Scientist: The target is a DUF2795 domain-containing protein from Nocardioidaceae: MPNDTSYDVRTEMLEALISKVGTERFPSSTTLDIIESLLAPEDVPVYAEVLLEHVRTENFPSVSMMRRIQRLA

The starting binder is a nanobody, numbered sequentially along its chain: QVQLQESGGGLVQAGGSLRLSCAASGSISSGYMLTWYRQAPGKQREWVATMNSEGDTLYASSVEGRFTLSRDNAKNTVYLQMNSLKPEDTAVYYCNLLLRLRMYWGQGTQVTVSS

Where do they meet?

Colleague: Mainly on the target's helices, from Thr11 to Thr23 and from Asp43 to Thr57, and on loop residues Glu24 and Arg25. All structures and binding changes here are computed predictions, not measurements.

Scientist: Suppose I say the T50V/S53F/L58D mutant binds about as well as the starting sequence.

Colleague: The prediction is far weaker binding, with no reliable pose. In CDR2, Leu58 lies against target Thr23, Glu24 and Arg25, while Thr50 and Ser53 make little or no contact. Aspartate may be too short and charged to replace that leucine, though any of the mutations could contribute.

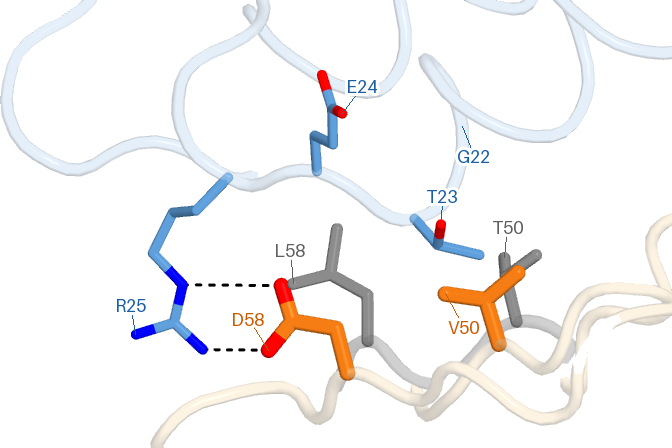
L58D and T50V near target Gly22, Thr23, Glu24 and Arg25, with old side chains gray, new ones orange and target residues blue. Only one of the repeated predictions is pictured each time, with dashes for its possible hydrogen bonds; the text counts only contacts that most of the models share.

Scientist: Is T57P/L101S favourable for binding?

Colleague: It is predicted to be very unfavourable, and the placement becomes uncertain. Leu101 in CDR3 rests on target Leu14 and Glu15, a surface serine would cover poorly. The binder's Thr57 only grazes target Thr23, but proline could distort CDR2.

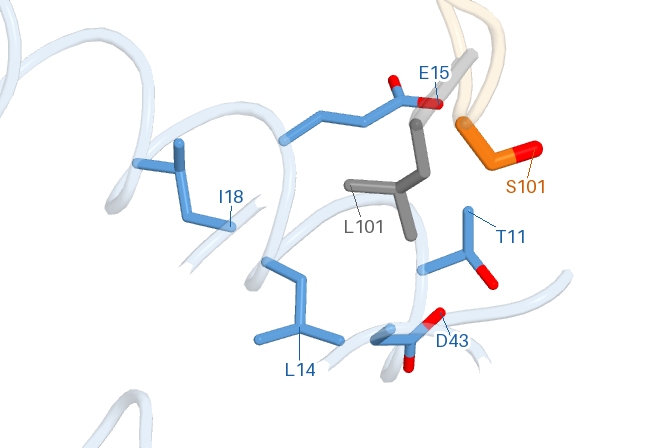
L101S, overlaid on the parent's pose, near target Leu14, Glu15 and Ile18.

Scientist: How would M51N/L58F change the interaction?

Colleague: It would weaken it greatly, in the model, leaving no trustworthy pose. The binder's Met51 hardly reaches target Thr23, so it may matter more for supporting CDR2. A rigid ring at 58 might also fit poorly where leucine meets the target loop.

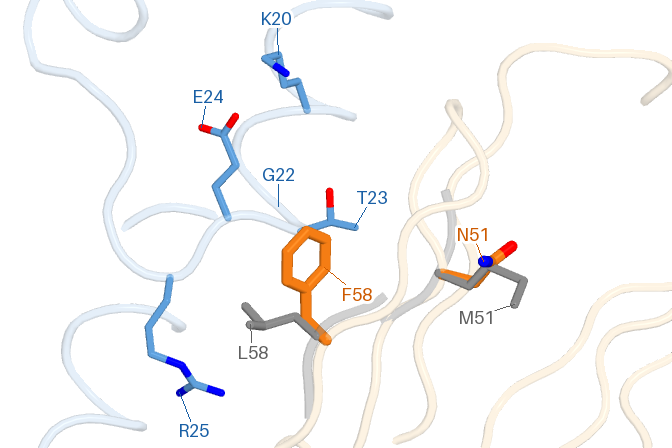
L58F and M51N, overlaid on the parent's pose, near target Thr23, Glu24 and Arg25.

Scientist: What would M33T/D56L do to target engagement?

Colleague: Expect much weaker engagement, with no dependable pose. Met33 in CDR1 covers target Ser19 and Gly22, and Asp56 in CDR2 leans on target Thr23. Threonine may be too short to reach across to that helix, but its effect can't be separated from losing the aspartate.

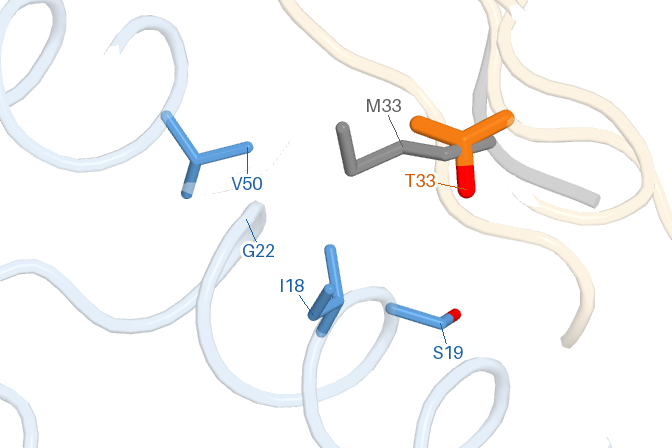
M33T near target Ile18, Ser19, Gly22 and Val50.

Scientist: How would binding shift with N52D/T57A?

Colleague: It is predicted to fall sharply, and the binder has no clear placement. Its Asn52 hydrogen-bonds to target Thr23 and the backbone of target Ser19. Aspartate has the same shape, but lacks the amide's hydrogen-bond donor and adds a charge. That seems a likelier cause than trimming the binder's peripheral Thr57.

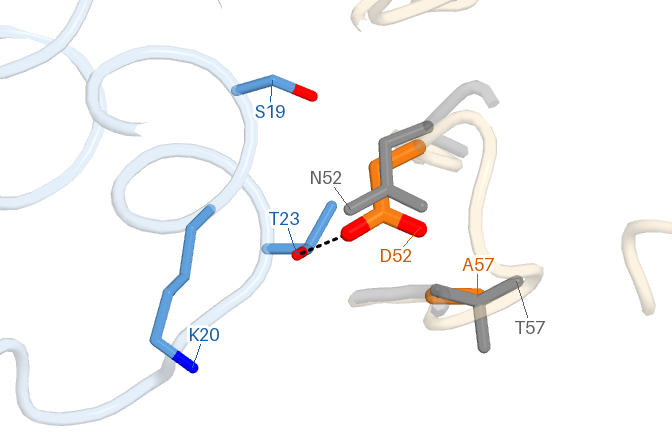
N52D and T57A near target Ser19, Lys20 and Thr23.

Scientist: True or false: G31D/N52F/S53N binds about as well as the parent sequence?

Colleague: False; it is predicted to bind worse, with an uncertain pose. Phenylalanine cannot make the side-chain hydrogen bonds of the binder's Asn52. Gly31 in CDR1 just brushes target Glu15, so aspartate there might be repelled. Binder Ser53 has no steady contact to lose.

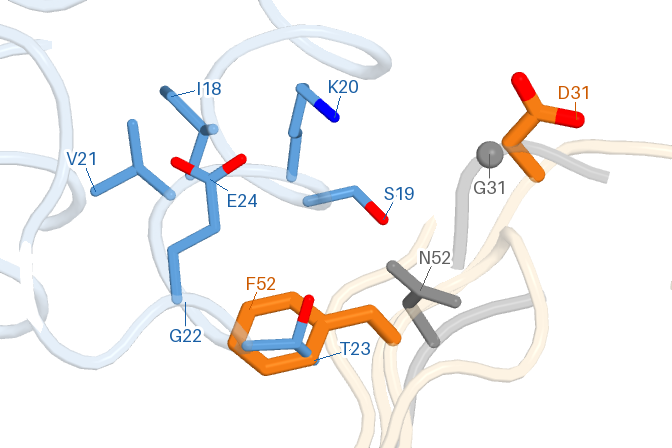
N52F and G31D, overlaid on the parent's pose, near target Ser19, Gly22 and Thr23.

Scientist: Would Y32W/M103S be a favourable change?

Colleague: It is predicted to be neutral, so the parent sequence stays. In CDR1, Trp32 skims target Ser19 as tyrosine did. In CDR3, Ser103 gives up methionine's contact with target Glu49, while binder Thr50 settles against target Thr23. The methionine looks dispensable, unless a gain masks its loss.

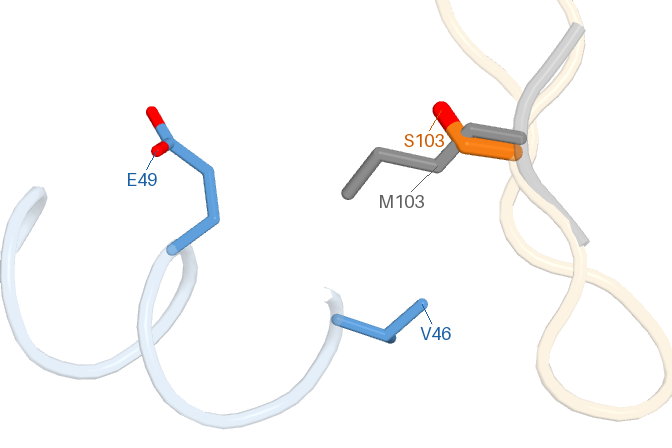
M103S near target Val46 and Glu49.

Scientist: How would G31K/Y32W/L98I alter the interaction?

Colleague: It is predicted to strengthen it, and this mutant becomes the parent sequence. Lys31 reaches target Ala16, which glycine did not, and its charge may suit the nearby target Glu15. Ile98 in CDR3 keeps leucine's hydrophobic contact with target Val46, and Trp32 still only skims target Ser19. Binder Asn52 gains a hydrogen bond to that serine, and binder Met103 now touches Val46. No single mutation can take the credit.

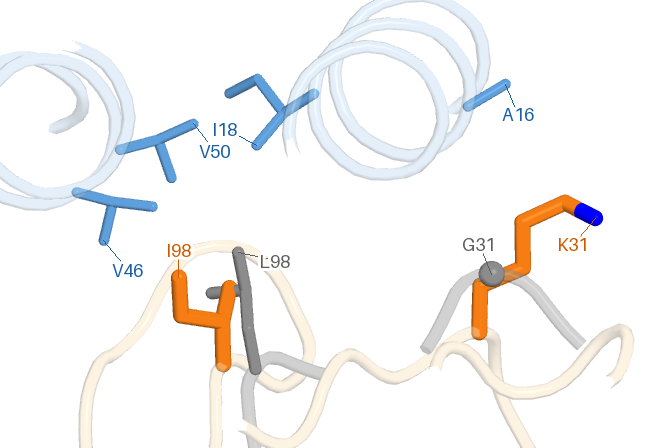
L98I and G31K near target Ala16, Ile18, Val46 and Val50.

Scientist: Predict the consequence of S30L/I98T/L101R.

Colleague: Probably far weaker engagement, and no pose is convincing. Thr98 would offer target Val46 a smaller, more polar partner, and Arg101 would bring a charge to where leucine covers target Leu14. Either could be costly. Binder Ser30 has only a glancing contact with target Tyr7.

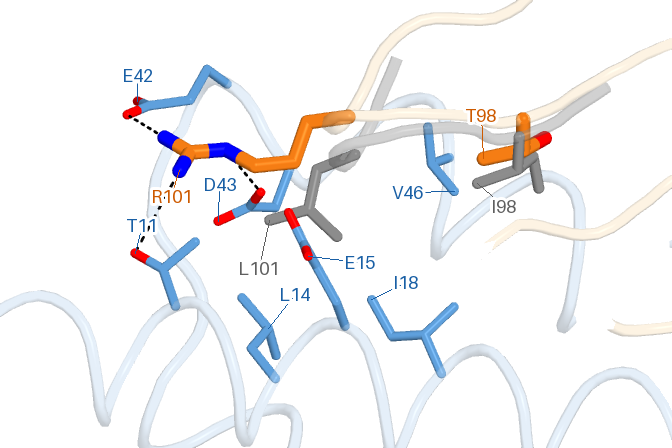
L101R and I98T near target Leu14, Glu15, Asp43 and Val46.

Scientist: Where would binding go with L58F/L101V/M103S?

Colleague: It would likely weaken greatly, with the pose left unresolved. Ser103 cannot match methionine's reach to target Val46 and Glu49, but it was tolerated earlier, so I suspect the leucine replacements. Valine is hydrophobic, yet may be too short for target Leu14 and Glu15, and Phe58 again puts a ring by the target loop.

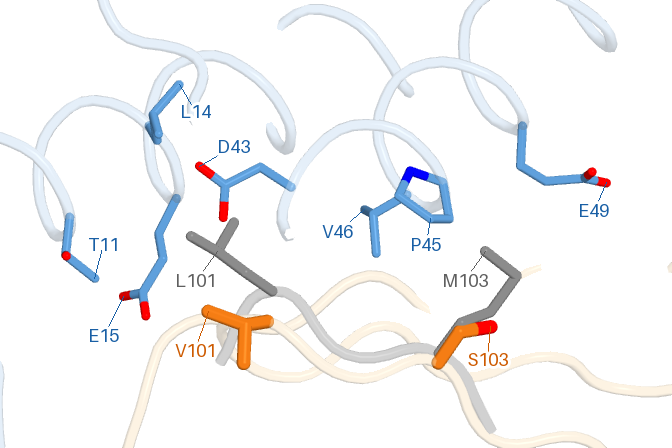
L101V and M103S, overlaid on the parent's pose, near target Leu14, Glu15, Val46 and Glu49.

Scientist: Is it true that D56E/L58M and the parent sequence bind about equally?

Colleague: No, the mutant is predicted to bind worse. Glu56 keeps aspartate's contact with target Thr23 and adds a hydrogen bond, while Met58 touches target Thr23, Glu24 and Arg25 as leucine did. The contacts don't explain the decline, though longer, more flexible side chains can cost more to hold still.

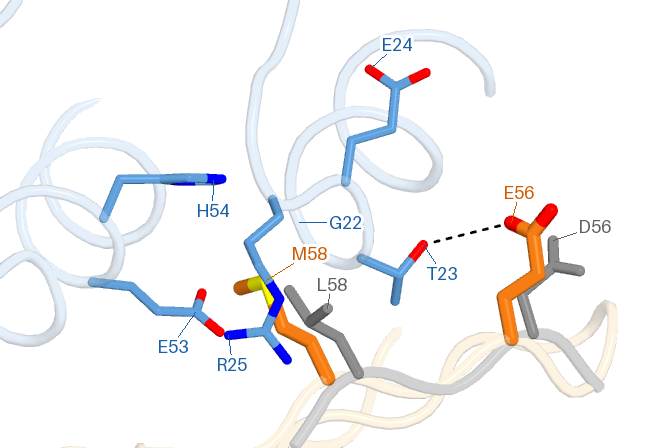
L58M and D56E near target Thr23, Glu24 and Arg25.

Scientist: Does T50E/L58Y favour binding?

Colleague: The prediction is strongly unfavourable, with no credible pose. Binder Thr50 sits at the edge of contact with target Gly22 and Thr23, where glutamate might bury an unpaired charge. Tyr58 may be too bulky for leucine's place against the target loop.

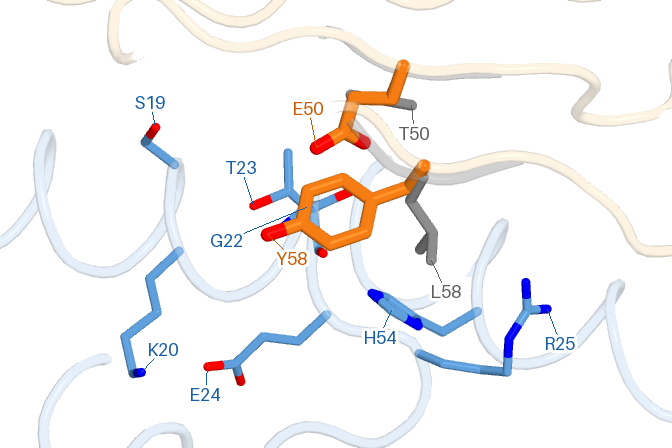
L58Y and T50E, overlaid on the parent's pose, near target Gly22, Thr23, Glu24 and Arg25.

Scientist: What would M33L/Y59R/L101H do to the interaction?

Colleague: It is expected to weaken it. Leu33 keeps methionine's contacts and adds target Ile18. Arg59 retains tyrosine's hydrogen bond to target Arg25, which uses the binder's backbone, but brings like charges close. His101 still touches target Leu14 and Glu15, meets Thr11 and hydrogen-bonds to Asp43. Meanwhile, binder Leu58 loses target Glu24, and binder Asn52 shifts a hydrogen bond to the backbone of target Ser19. The cause is unclear, but a new polar bond may not repay the loss of leucine's hydrophobic surface at 101.

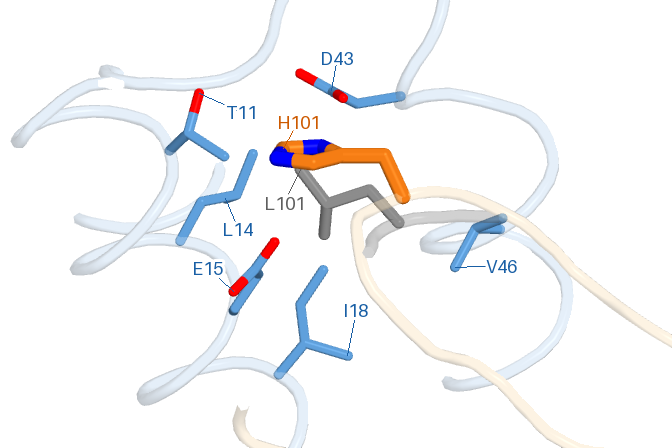
L101H near target Thr11, Leu14, Glu15 and Asp43.

Scientist: What do you predict for M33L/M103S?

Colleague: Probably stronger engagement, and this becomes the parent sequence. Leu33 covers target Ser19 and Gly22 as methionine did, and Ser103 trades packing on target Val46 and Glu49 for a hydrogen bond to Glu49. Binder Trp32 gains a backbone hydrogen bond to target Ser19, and binder Lys31 reaches target Glu15, although framework Arg45 loses a salt bridge to target Glu49. Both mutations also appeared in poorer mutants, which suggests their companions there did the harm.

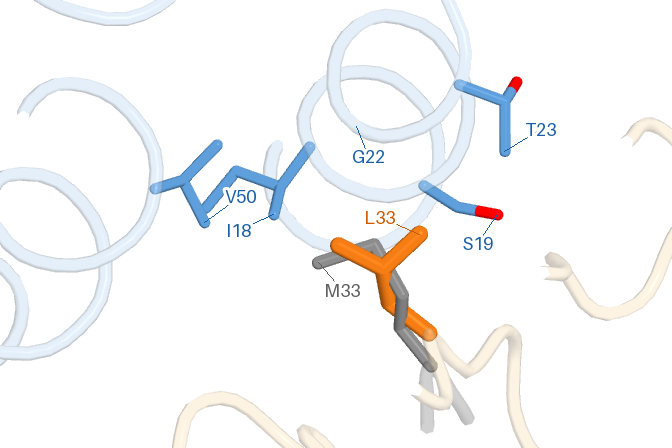
M33L near target Ile18, Ser19, Gly22 and Val50.

Scientist: How would binding shift if the binder took on E54D/L99I?

Colleague: It would probably strengthen, so both are carried into the parent sequence. Neither position 54 in CDR2 nor 99 in CDR3 contacts the target steadily, before or after. Binder Glu64 even loses its salt bridge to target Arg25, and binder Leu101 a contact with target Thr11. The contacts don't account for the gain; loop shape might.

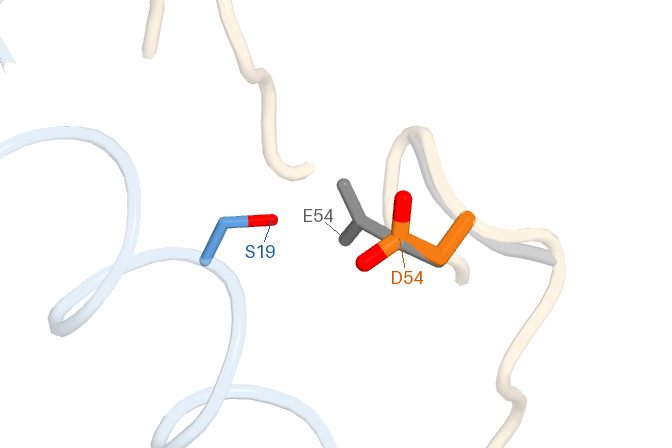
E54D with target Ser19.

Scientist: Suppose I claim that S53A/R100K/R102K binds about as well as the parent sequence.

Colleague: The prediction says worse, so the parent sequence stays. Binder positions 53, 100 and 102 only graze target Ser19, Glu15 and Val46, respectively, before and after. Binder Asn52 stops packing against target Ser19, which may matter, but framework Arg45 also escapes a like-charge approach to target Arg56. The contacts give no clear explanation.

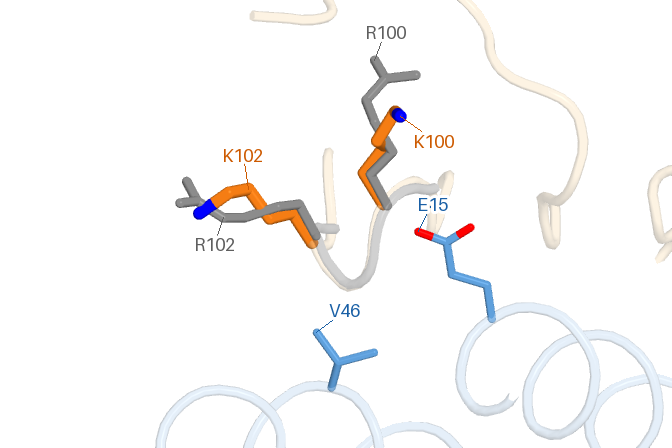
R100K and R102K near target Glu15 and Val46.

Scientist: Which design is best overall?

Colleague: The one carrying G31K/Y32W/M33L/E54D/L98I/L99I/M103S: QVQLQESGGGLVQAGGSLRLSCAASGSISSKWLLTWYRQAPGKQREWVATMNSDGDTLYASSVEGRFTLSRDNAKNTVYLQMNSLKPEDTAVYYCNLIIRLRSYWGQGTQVTVSS

It is predicted to bind far better than the starting sequence, with moderate confidence in the modelled interface.

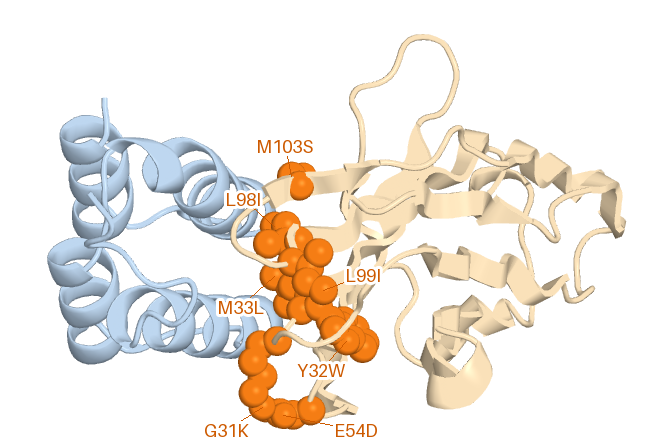
The whole final complex, with the target pale blue, the binder pale orange and side chains that differ from the start as orange spheres.

Scientist: So what does this target want from a binder?

Colleague: The predictions favour aliphatic side chains around a hydrogen-bonding asparagine. Binder Asn52 bonds to target Ser19 and Thr23. Leucine suits binder position 33 over target Ser19 and Gly22, 58 against Thr23 and Arg25, and 101 on Leu14 and Glu15, while isoleucine suits 98 against Val46.

Around these, binder Lys31 meets target Glu15 and Ala16, and Asp56 rests on target Thr23. The backbones of binder Trp32 and Tyr59 bond to target Ser19 and Arg25, respectively. Framework Tyr37 and Trp47 lie against target Glu53, though they were never varied. Binder position 103 can be small and polar.

The predictions argue against replacing Asn52, putting rings or charge at 58, shortening 101 or making it polar, and using threonine at 33 or 98. Every mutant combined several mutations, so these preferences are inferences, and an added hydrogen bond did not always bring better predicted binding.